Target, a prolyl 4-hydroxylase alpha subunit Fe(2+) 2OG dioxygenase domain-containing protein from Prymnesiophyceae: FGPATRTLFRELRSARFVRFLEDLSGVSGLFPDPAYQGSGVHITSDGGYLNVHADFNARHLQPVMHRRVNMFIYLTPGWQEEYGGHLELWNRRMDKCEQRILPSYGRFVVFRSDSFSYHGHPLPMRLPPNVMRRSIAFYYYTKTRPRRECLDAKCKLHSTLFQ

Starting minibinder, 63 residues: MLKKIIKYILEFIFLILAFFESKPIEFNEEYEFKKGDKKVGIEITEDDDDDGNLWAIFDKKKL

This is the structural model for those sequences.
């Protein structure tokens, strides 16, 4: 990564930014992904998509870590509505798309993550030549997860649930 | 090019952090900031609490 990218990632991992996310989300004890597993720069080309899914991933490392907050930052200048690539946020029953968010340049989106926080950009994009959907994804974890958010009694660890 | 994009995002994040340092976050609100001759708006939206979902959109707007 270049110096500017390293500075941004350092800020996104800073105690000040984590405290801001705790205040925003109402989730205490957040910490960033210590190994950058899943966090980083994402690039998707013409025709790309990601089906609607829920992330409730607890890390495999000891102690177990639970993903509680997702953040996406969109980096492609001049993004147009007709390109598609909208982030979709769905309700728990998967019968209503609550929000479709155009990945406009410089926009960032924060949302709480649990077993029922369905999201994706499922419609294949239509991009001009040399245009790519560029984003930064960051994930924040806690050491415990409320039992009501678990899929089973033992809060079994899974990375992703697709619909 | 990428360097300028990242700098733009960093400035936006710093503006947000500075604004909310001692101010409660209010959802479904539009906030105005002044930086030199430009005004920047931020829109923050919350989902229905019945589903337990929360999402917030931070969008730099010219006001």
């Amino acid at each position: 990564f270049g110096p500017a990218t390293r500075t941004l990632f350092r800020e996104l991992r800073s105690a000040r930014f984590v405290r801001f996310l705790e205040d925003l989300s109402g989730v205490s004890g957040l910490f960033p992904d210590p190994a950058y597993q899943g966090s980083g720069v994402h690039i998707t080309s013409d025709g790309g998509y990601l089906n609607v899914h829920a992330d409730f991933n607890a890390r495999h490392l000891q102690p177990v870590m639970h993903r509680r907050v997702n953040m996406f930052i969109y980096l492609t200048p001049g993004w147009q509505e007709e390109y598609g690539g909208h982030l979709e946020l769905w309700n728990r029953r998967m019968d209503k798309c609550e929000q479709r968010i155009l990945p406009s340049y410089g926009r960032f989106v924060v949302f709480r993550s649990d077993s029922f926080s369905y999201h994706g950009h499922p419609l294949p994009m239509r991009l001009p030549p040399n245009v790519m959907r560029r984003s930064i994804a960051f994930y924040y974890y806690t050491k415990t997860r409320p039992r009501r958010e678990c899929l089973d009694a033992k809060c079994k660890l899974h990375s992703t649930l697709f619909q | 090019m990428l360097k300028k994009i990242i700098k733009y995002i960093l400035e936006f994040i710093f503006l947000i952090l500075a604004f909310f340092e001692s101010k409660p976050i209010e959802f479904n609100e539009e906030y105005e900031f002044k930086k030199g001759d430009k005004k920047v708006g931020i829109e923050i939206t919350e989902d229905d609490d019945d589903d337990g979902n929360l999402w917030a959109i931070f969008d730099k707007k010219k006001l």

The binder's helix lay across a largely hydrophobic target surface including Leu8, Phe17, Phe20 and Phe108, while its third strand paired with target residues 108–112. All structures and binding changes were predicted computationally, and none was measured. Mutations refer to the binder, and each mutant was compared with the reference, the best design so far.

## Mutant 1

If Tyr8→Met, Ile13→Tyr, Leu17→Asp and Gly52→Asp were introduced, binding was predicted to weaken. No reliable pose emerged. Binder Ile13 and Leu17 had both touched target Phe17, an aromatic surface that probably suited a charged aspartate poorly.

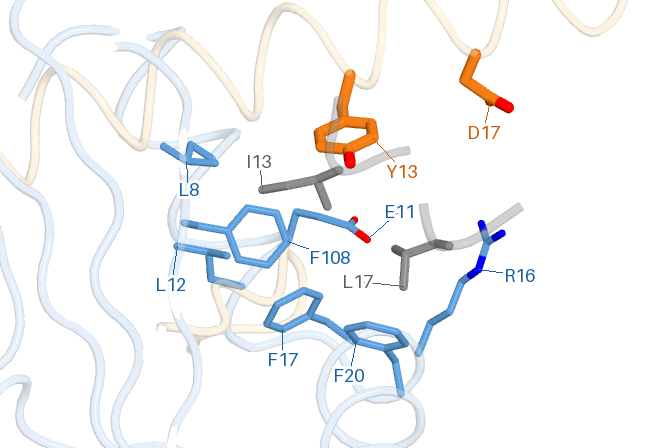
Ile13→Tyr and Leu17→Asp overlaid on the earlier pose near target Phe17, Phe20 and Phe108, with old side chains gray, new ones orange and target residues blue. The close-ups each come from a single predicted structure, whose polar contacts are dashed; the text follows the consensus of the predictions, so the two can differ.

## Mutant 2

With Ile13→Lys, Phe14→His, Ile57→Ser and Phe58→Val, predicted affinity fell sharply. The complex could not be modelled confidently. Binder Ile13 and Phe58 had met target Phe108 from helix and strand, so adding charge and removing a ring plausibly disrupted that cluster.

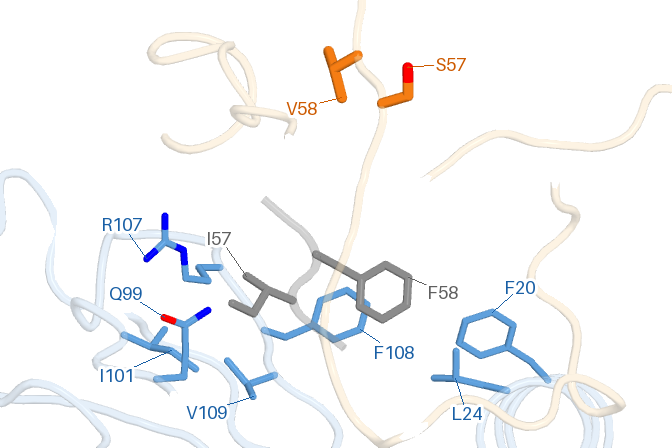
Phe58→Val and Ile57→Ser overlaid on the earlier pose near target Phe20, Ile101 and Phe108.

## Mutant 3

Computed against the reference, Tyr8→Phe, Ala18→Asp, Trp55→Tyr and Lys60→Ala favored binding. Binder Asp18 formed a salt bridge with target Arg16, which alanine had only grazed. Tyr55 retained tryptophan's packing on target Leu89, Gln99 and Phe111, adding a hydrogen bond to Gln99. Binder Ala60 gained a backbone hydrogen bond with target Gly106, while Phe8 stayed against target Tyr105. The new polar contacts may have helped jointly. All four mutations entered the reference.

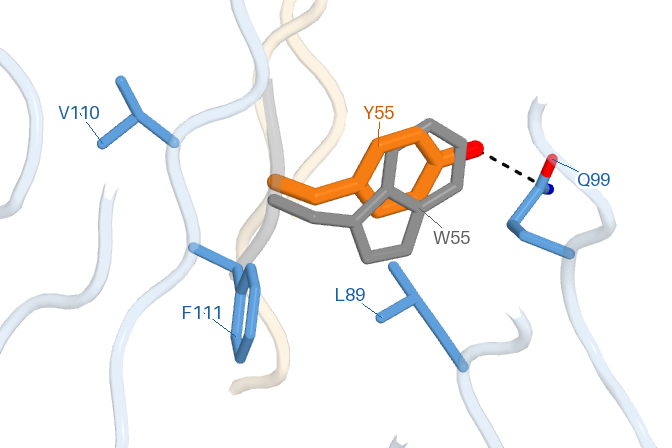
Trp55→Tyr beside target Leu89, Gln99 and Phe111.

## Mutant 4

In silico, Ile5→Asp, Ile6→Phe, Glu46→Val and Ala60→Ser left affinity about the same. Binder Asp5 hydrogen-bonded to target Tyr105 but left Leu75 and Pro77, while Phe6 reached further, to target Thr5, Leu75 and Ile136. The bridge from position 46 to target Arg112 disappeared, as did the backbone bond at position 60. Gains and losses apparently balanced, and the reference was retained.

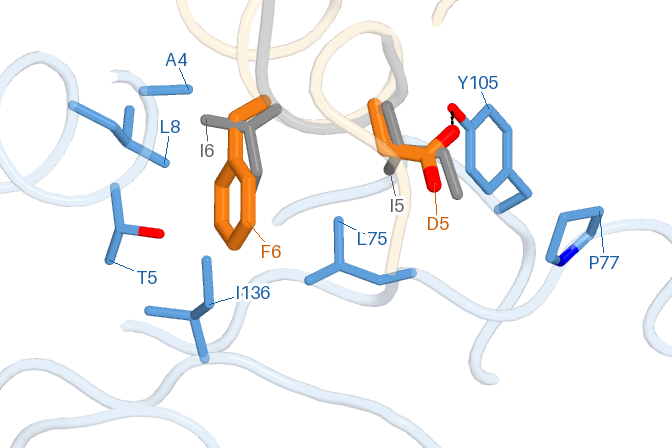
Ile6→Phe and Ile5→Asp near target Leu8, Leu75 and Tyr105.

## Mutant 5

Introducing Ile9→Trp, Phe20→Glu and Glu46→Gln was predicted to weaken binding greatly. The pose became uncertain. Tryptophan may have crowded the space beside target Leu8 and Ile73, and glutamate replaced a binder ring that had rested on the target's own Phe20.

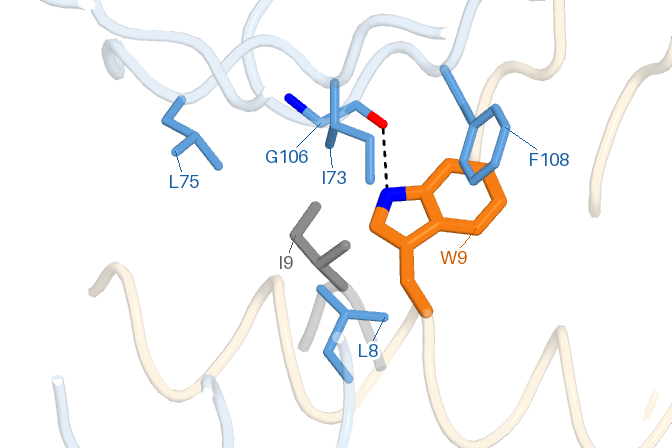
Ile9→Trp near target Leu8, Ile73 and Phe108.

## Mutant 6

In the event of Leu10→Val, Leu17→Gln and Ile57→Trp, affinity was expected to drop steeply. No dependable complex was obtained. Glutamine put a polar group where leucine had covered target Phe17 and Phe20, and tryptophan may have fitted poorly beside target Ile101 and Arg107.

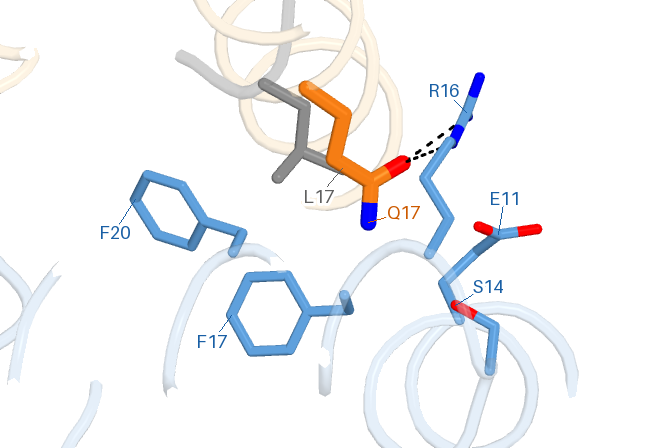
Leu17→Gln near target Arg16, Phe17 and Phe20.

## Mutant 7

The computed effect of Glu21→Tyr, Leu54→Arg, Ala56→His and Ala60→Ser was strongly negative for binding. Placement was unreliable. Tyrosine could not replace glutamate's bridge to target Arg16. In the pairing strand, arginine may have repelled target Arg112, and histidine may have crowded target Leu24.

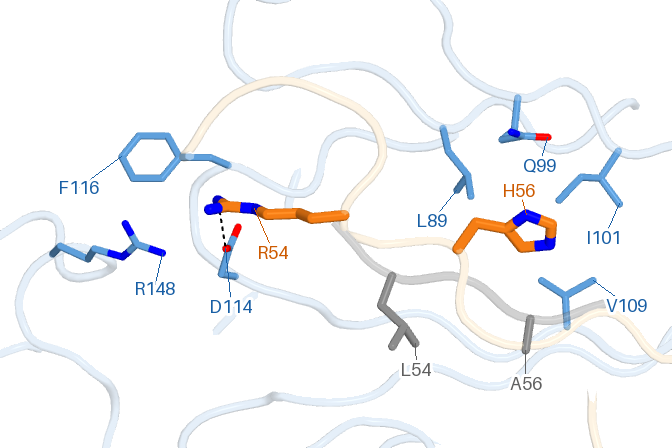
Leu54→Arg and Ala56→His with target Leu89, Val109 and Asp114.

## Mutant 8

In silico, Ile5→Lys, Phe8→Tyr, Ile9→Ser and Ile16→Val lowered affinity. Binder Lys5 approached the like charge of target Arg134, and Ser9 lost target Leu8 and only brushed Ile73. Either could have contributed. The residues at positions 8 and 16 kept their partners.

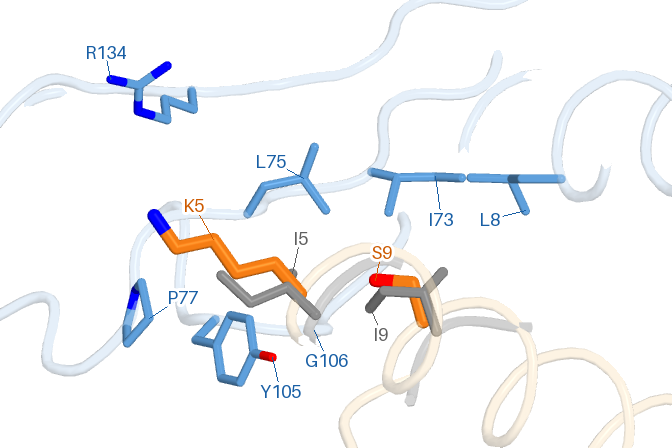
Ile5→Lys and Ile9→Ser near target Ile73, Tyr105 and Arg134.

## Mutant 9

If Ile6→Met, Leu17→His and Ala60→Asp were introduced, predicted binding weakened markedly. The binder had no well-defined placement. Histidine, more polar than leucine, was probably a poor partner for target Phe17 and Phe20, although its effect was not isolated.

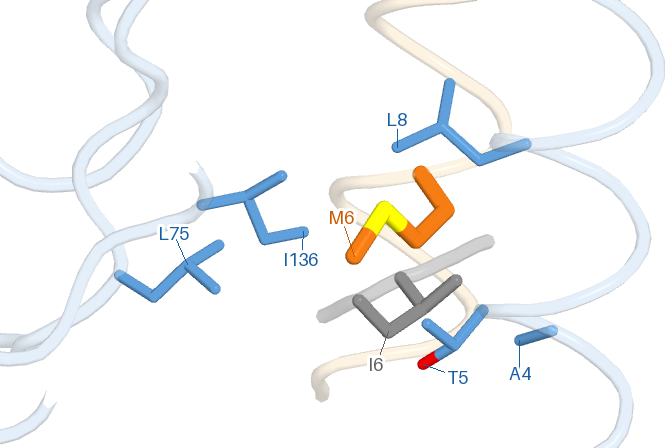
Ile6→Met near target Ala4, Leu8 and Leu75.

## Mutant 10

With Ile5→Phe, Phe20→Ser and Leu54→Ile, expected affinity decreased. Binder Phe5 kept only target Tyr105, and Ser20 offered target Phe20 a smaller surface. Ile54 preserved the backbone bond to target Arg112 but lost Ser25. The unmutated binder Ile25 also left target Phe20, Asp23 and Leu24, suggesting looser packing beyond the mutated sites.

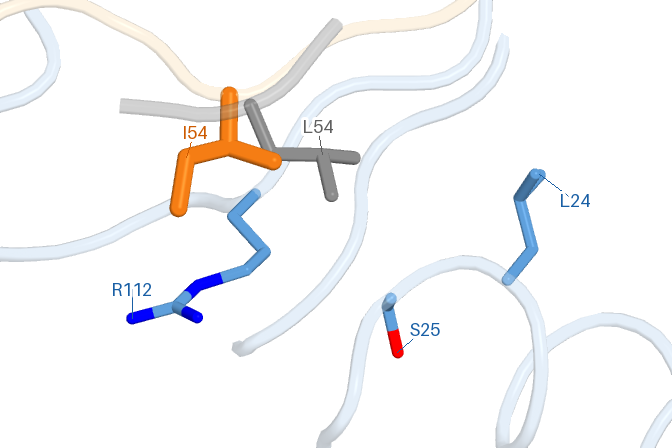
Leu54→Ile beside target Leu24, Ser25 and Arg112.

## Mutant 11

Computed against the reference, Ile5→Val, Leu17→Val and Tyr55→Phe were unfavorable for binding. Binder Val5 lost target Pro77, and Val17 kept its partners with a shorter side chain. Phe55 packed as before but lacked the hydroxyl to bond with target Gln99. These small losses may have accumulated.

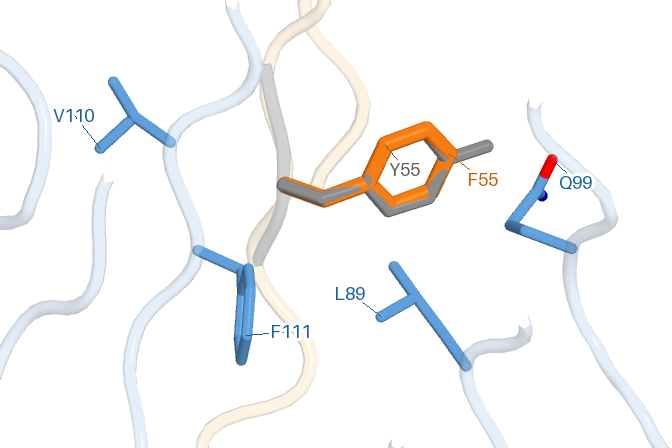
Tyr55→Phe beside target Leu89, Gln99 and Phe111.

## Mutant 12

In silico, Lys3→Val, Asp18→Gln, Glu21→Trp and Asp51→Trp reduced affinity substantially. No pose could be trusted. Both acids that had bridged target Arg16 were removed, as was one beside target Arg92, so lost charge pairing was a plausible cause.

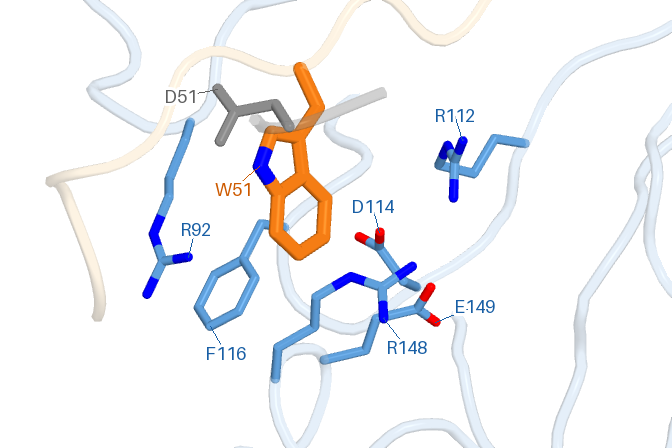
Asp51→Trp near target Arg92, Arg112 and Arg148.

## Mutant 13

Introducing Ile13→Tyr, Glu21→Lys, Glu46→Tyr and Leu54→Glu was predicted to weaken binding severely. The arrangement remained unresolved. Lysine reversed a charge facing target Arg16, and tyrosine may have been too large for isoleucine's place against target Phe17 and Phe108. Losing the bridge to target Arg112 had been tolerated in mutant 4.

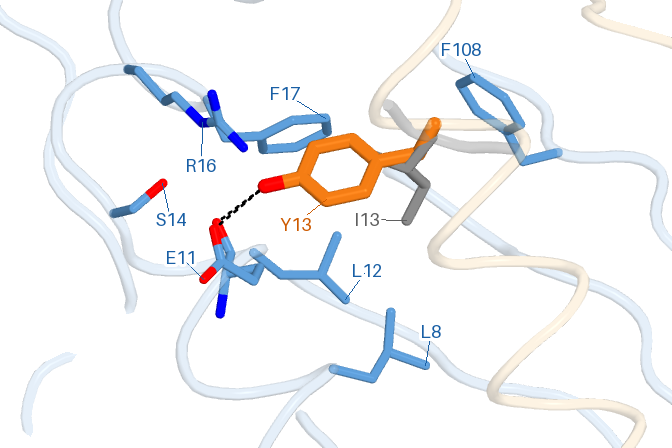
Ile13→Tyr near target Leu8, Phe17 and Phe108.

## Mutant 14

In the event of Leu10→Phe, Ile13→Val and Asp59→Asn, predicted affinity dropped sharply. The model gave no firm placement. Phenylalanine added bulk where leucine had met target Thr7, Leu8 and Glu11, valine shortened the reach toward target Phe108, and asparagine removed the charge paired with target Arg107. Any of these could have mattered.

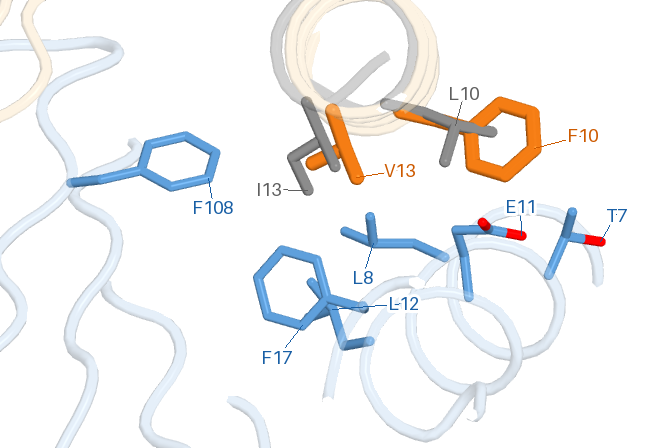
Ile13→Val and Leu10→Phe near target Leu8, Glu11 and Phe17.

## Mutant 15

The computed effect of Ile5→Gln, Phe14→Leu and Phe27→Lys was strongly positive for binding. Binder Gln5 kept target Pro77 and Tyr105 but lost Leu75, which binder Ile6 picked up. Leu14 and Lys27 retained their predecessors' partners, target Glu11 and Leu24 respectively. These modest contact changes did not explain the large gain. All three mutations entered the reference.

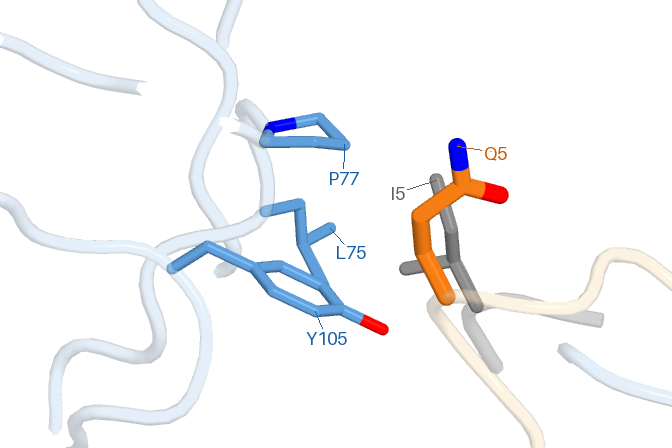
Ile5→Gln beside target Leu75, Pro77 and Tyr105.

## Mutant 16

In silico, Ile9→Glu, Phe12→His and Asn53→Lys left affinity essentially unchanged. Binder Glu9 lost target Leu8 but hydrogen-bonded to the backbone of Gly106 and Arg107. His12 stayed on target Phe108 and also bonded to Gly106. Lys53, replacing a marginal contact, bridged target Glu98 and bonded to the Trp90 backbone. The cost of shielding polar groups from water may have offset these bonds. The reference was retained.

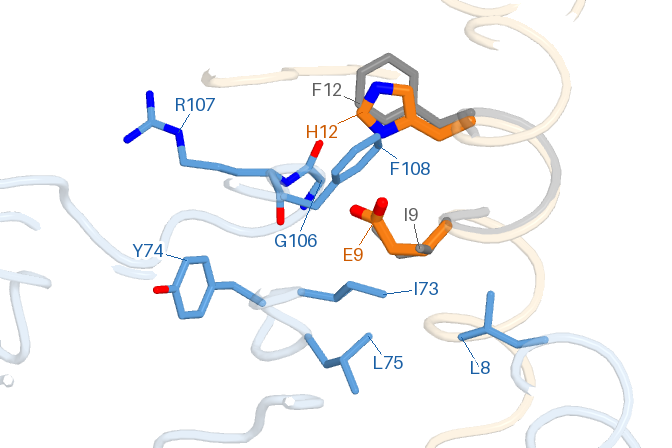
Ile9→Glu and Phe12→His near target Gly106, Arg107 and Phe108.

## Final design and target preferences

The best design was mutant 15, which also carried the mutations of mutant 3. Its interface was modelled confidently, and its predicted binding far exceeded that of the start.

Final sequence: MLKKQIKFILEFILLILDFFESKPIEKNEEYEFKKGDKKVGIEITEDDDDDGNLYAIFDAKKL

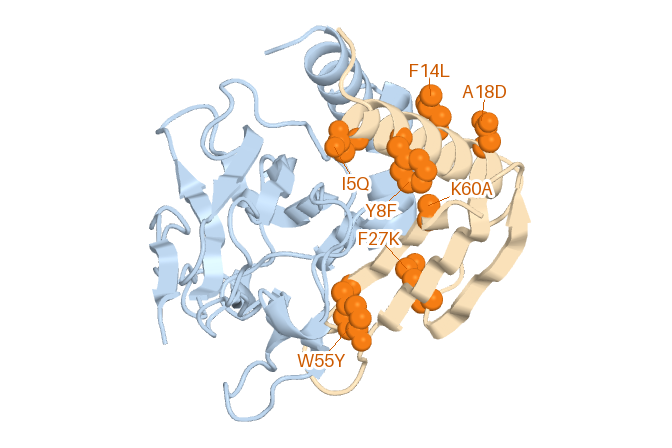
The final complex, with target pale blue, binder pale orange and side chains differing from the start as orange spheres.

Because mutations were always combined, preferences at single positions remained inferences. The predictions favored a hydrophobic helix face, with binder Leu10 on target Leu8, and Ile13, Leu17 and Phe20 on the target's phenylalanine cluster. Every mutant altering one of these four fared worse, even with valine at 10, 13 or 17. Acids at binder positions 18, 21 and 59 were favored opposite target Arg16 and Arg107.

Along the strand, the predictions favored backbone pairing through binder Leu54, Ala56, Phe58 and Ala60, with Ile57 against target Ile101 and Tyr55 supplying a ring and a hydroxyl near target Gln99. Gln5, Leu14 and Lys27 were favored as a set, and polar residues at 9 and 12 were tolerated when they found backbone partners. The predictions argued against polar groups at 13, 17 and 20, added bulk at 9, 13, 56 or 57, and positive charges facing the target's arginines.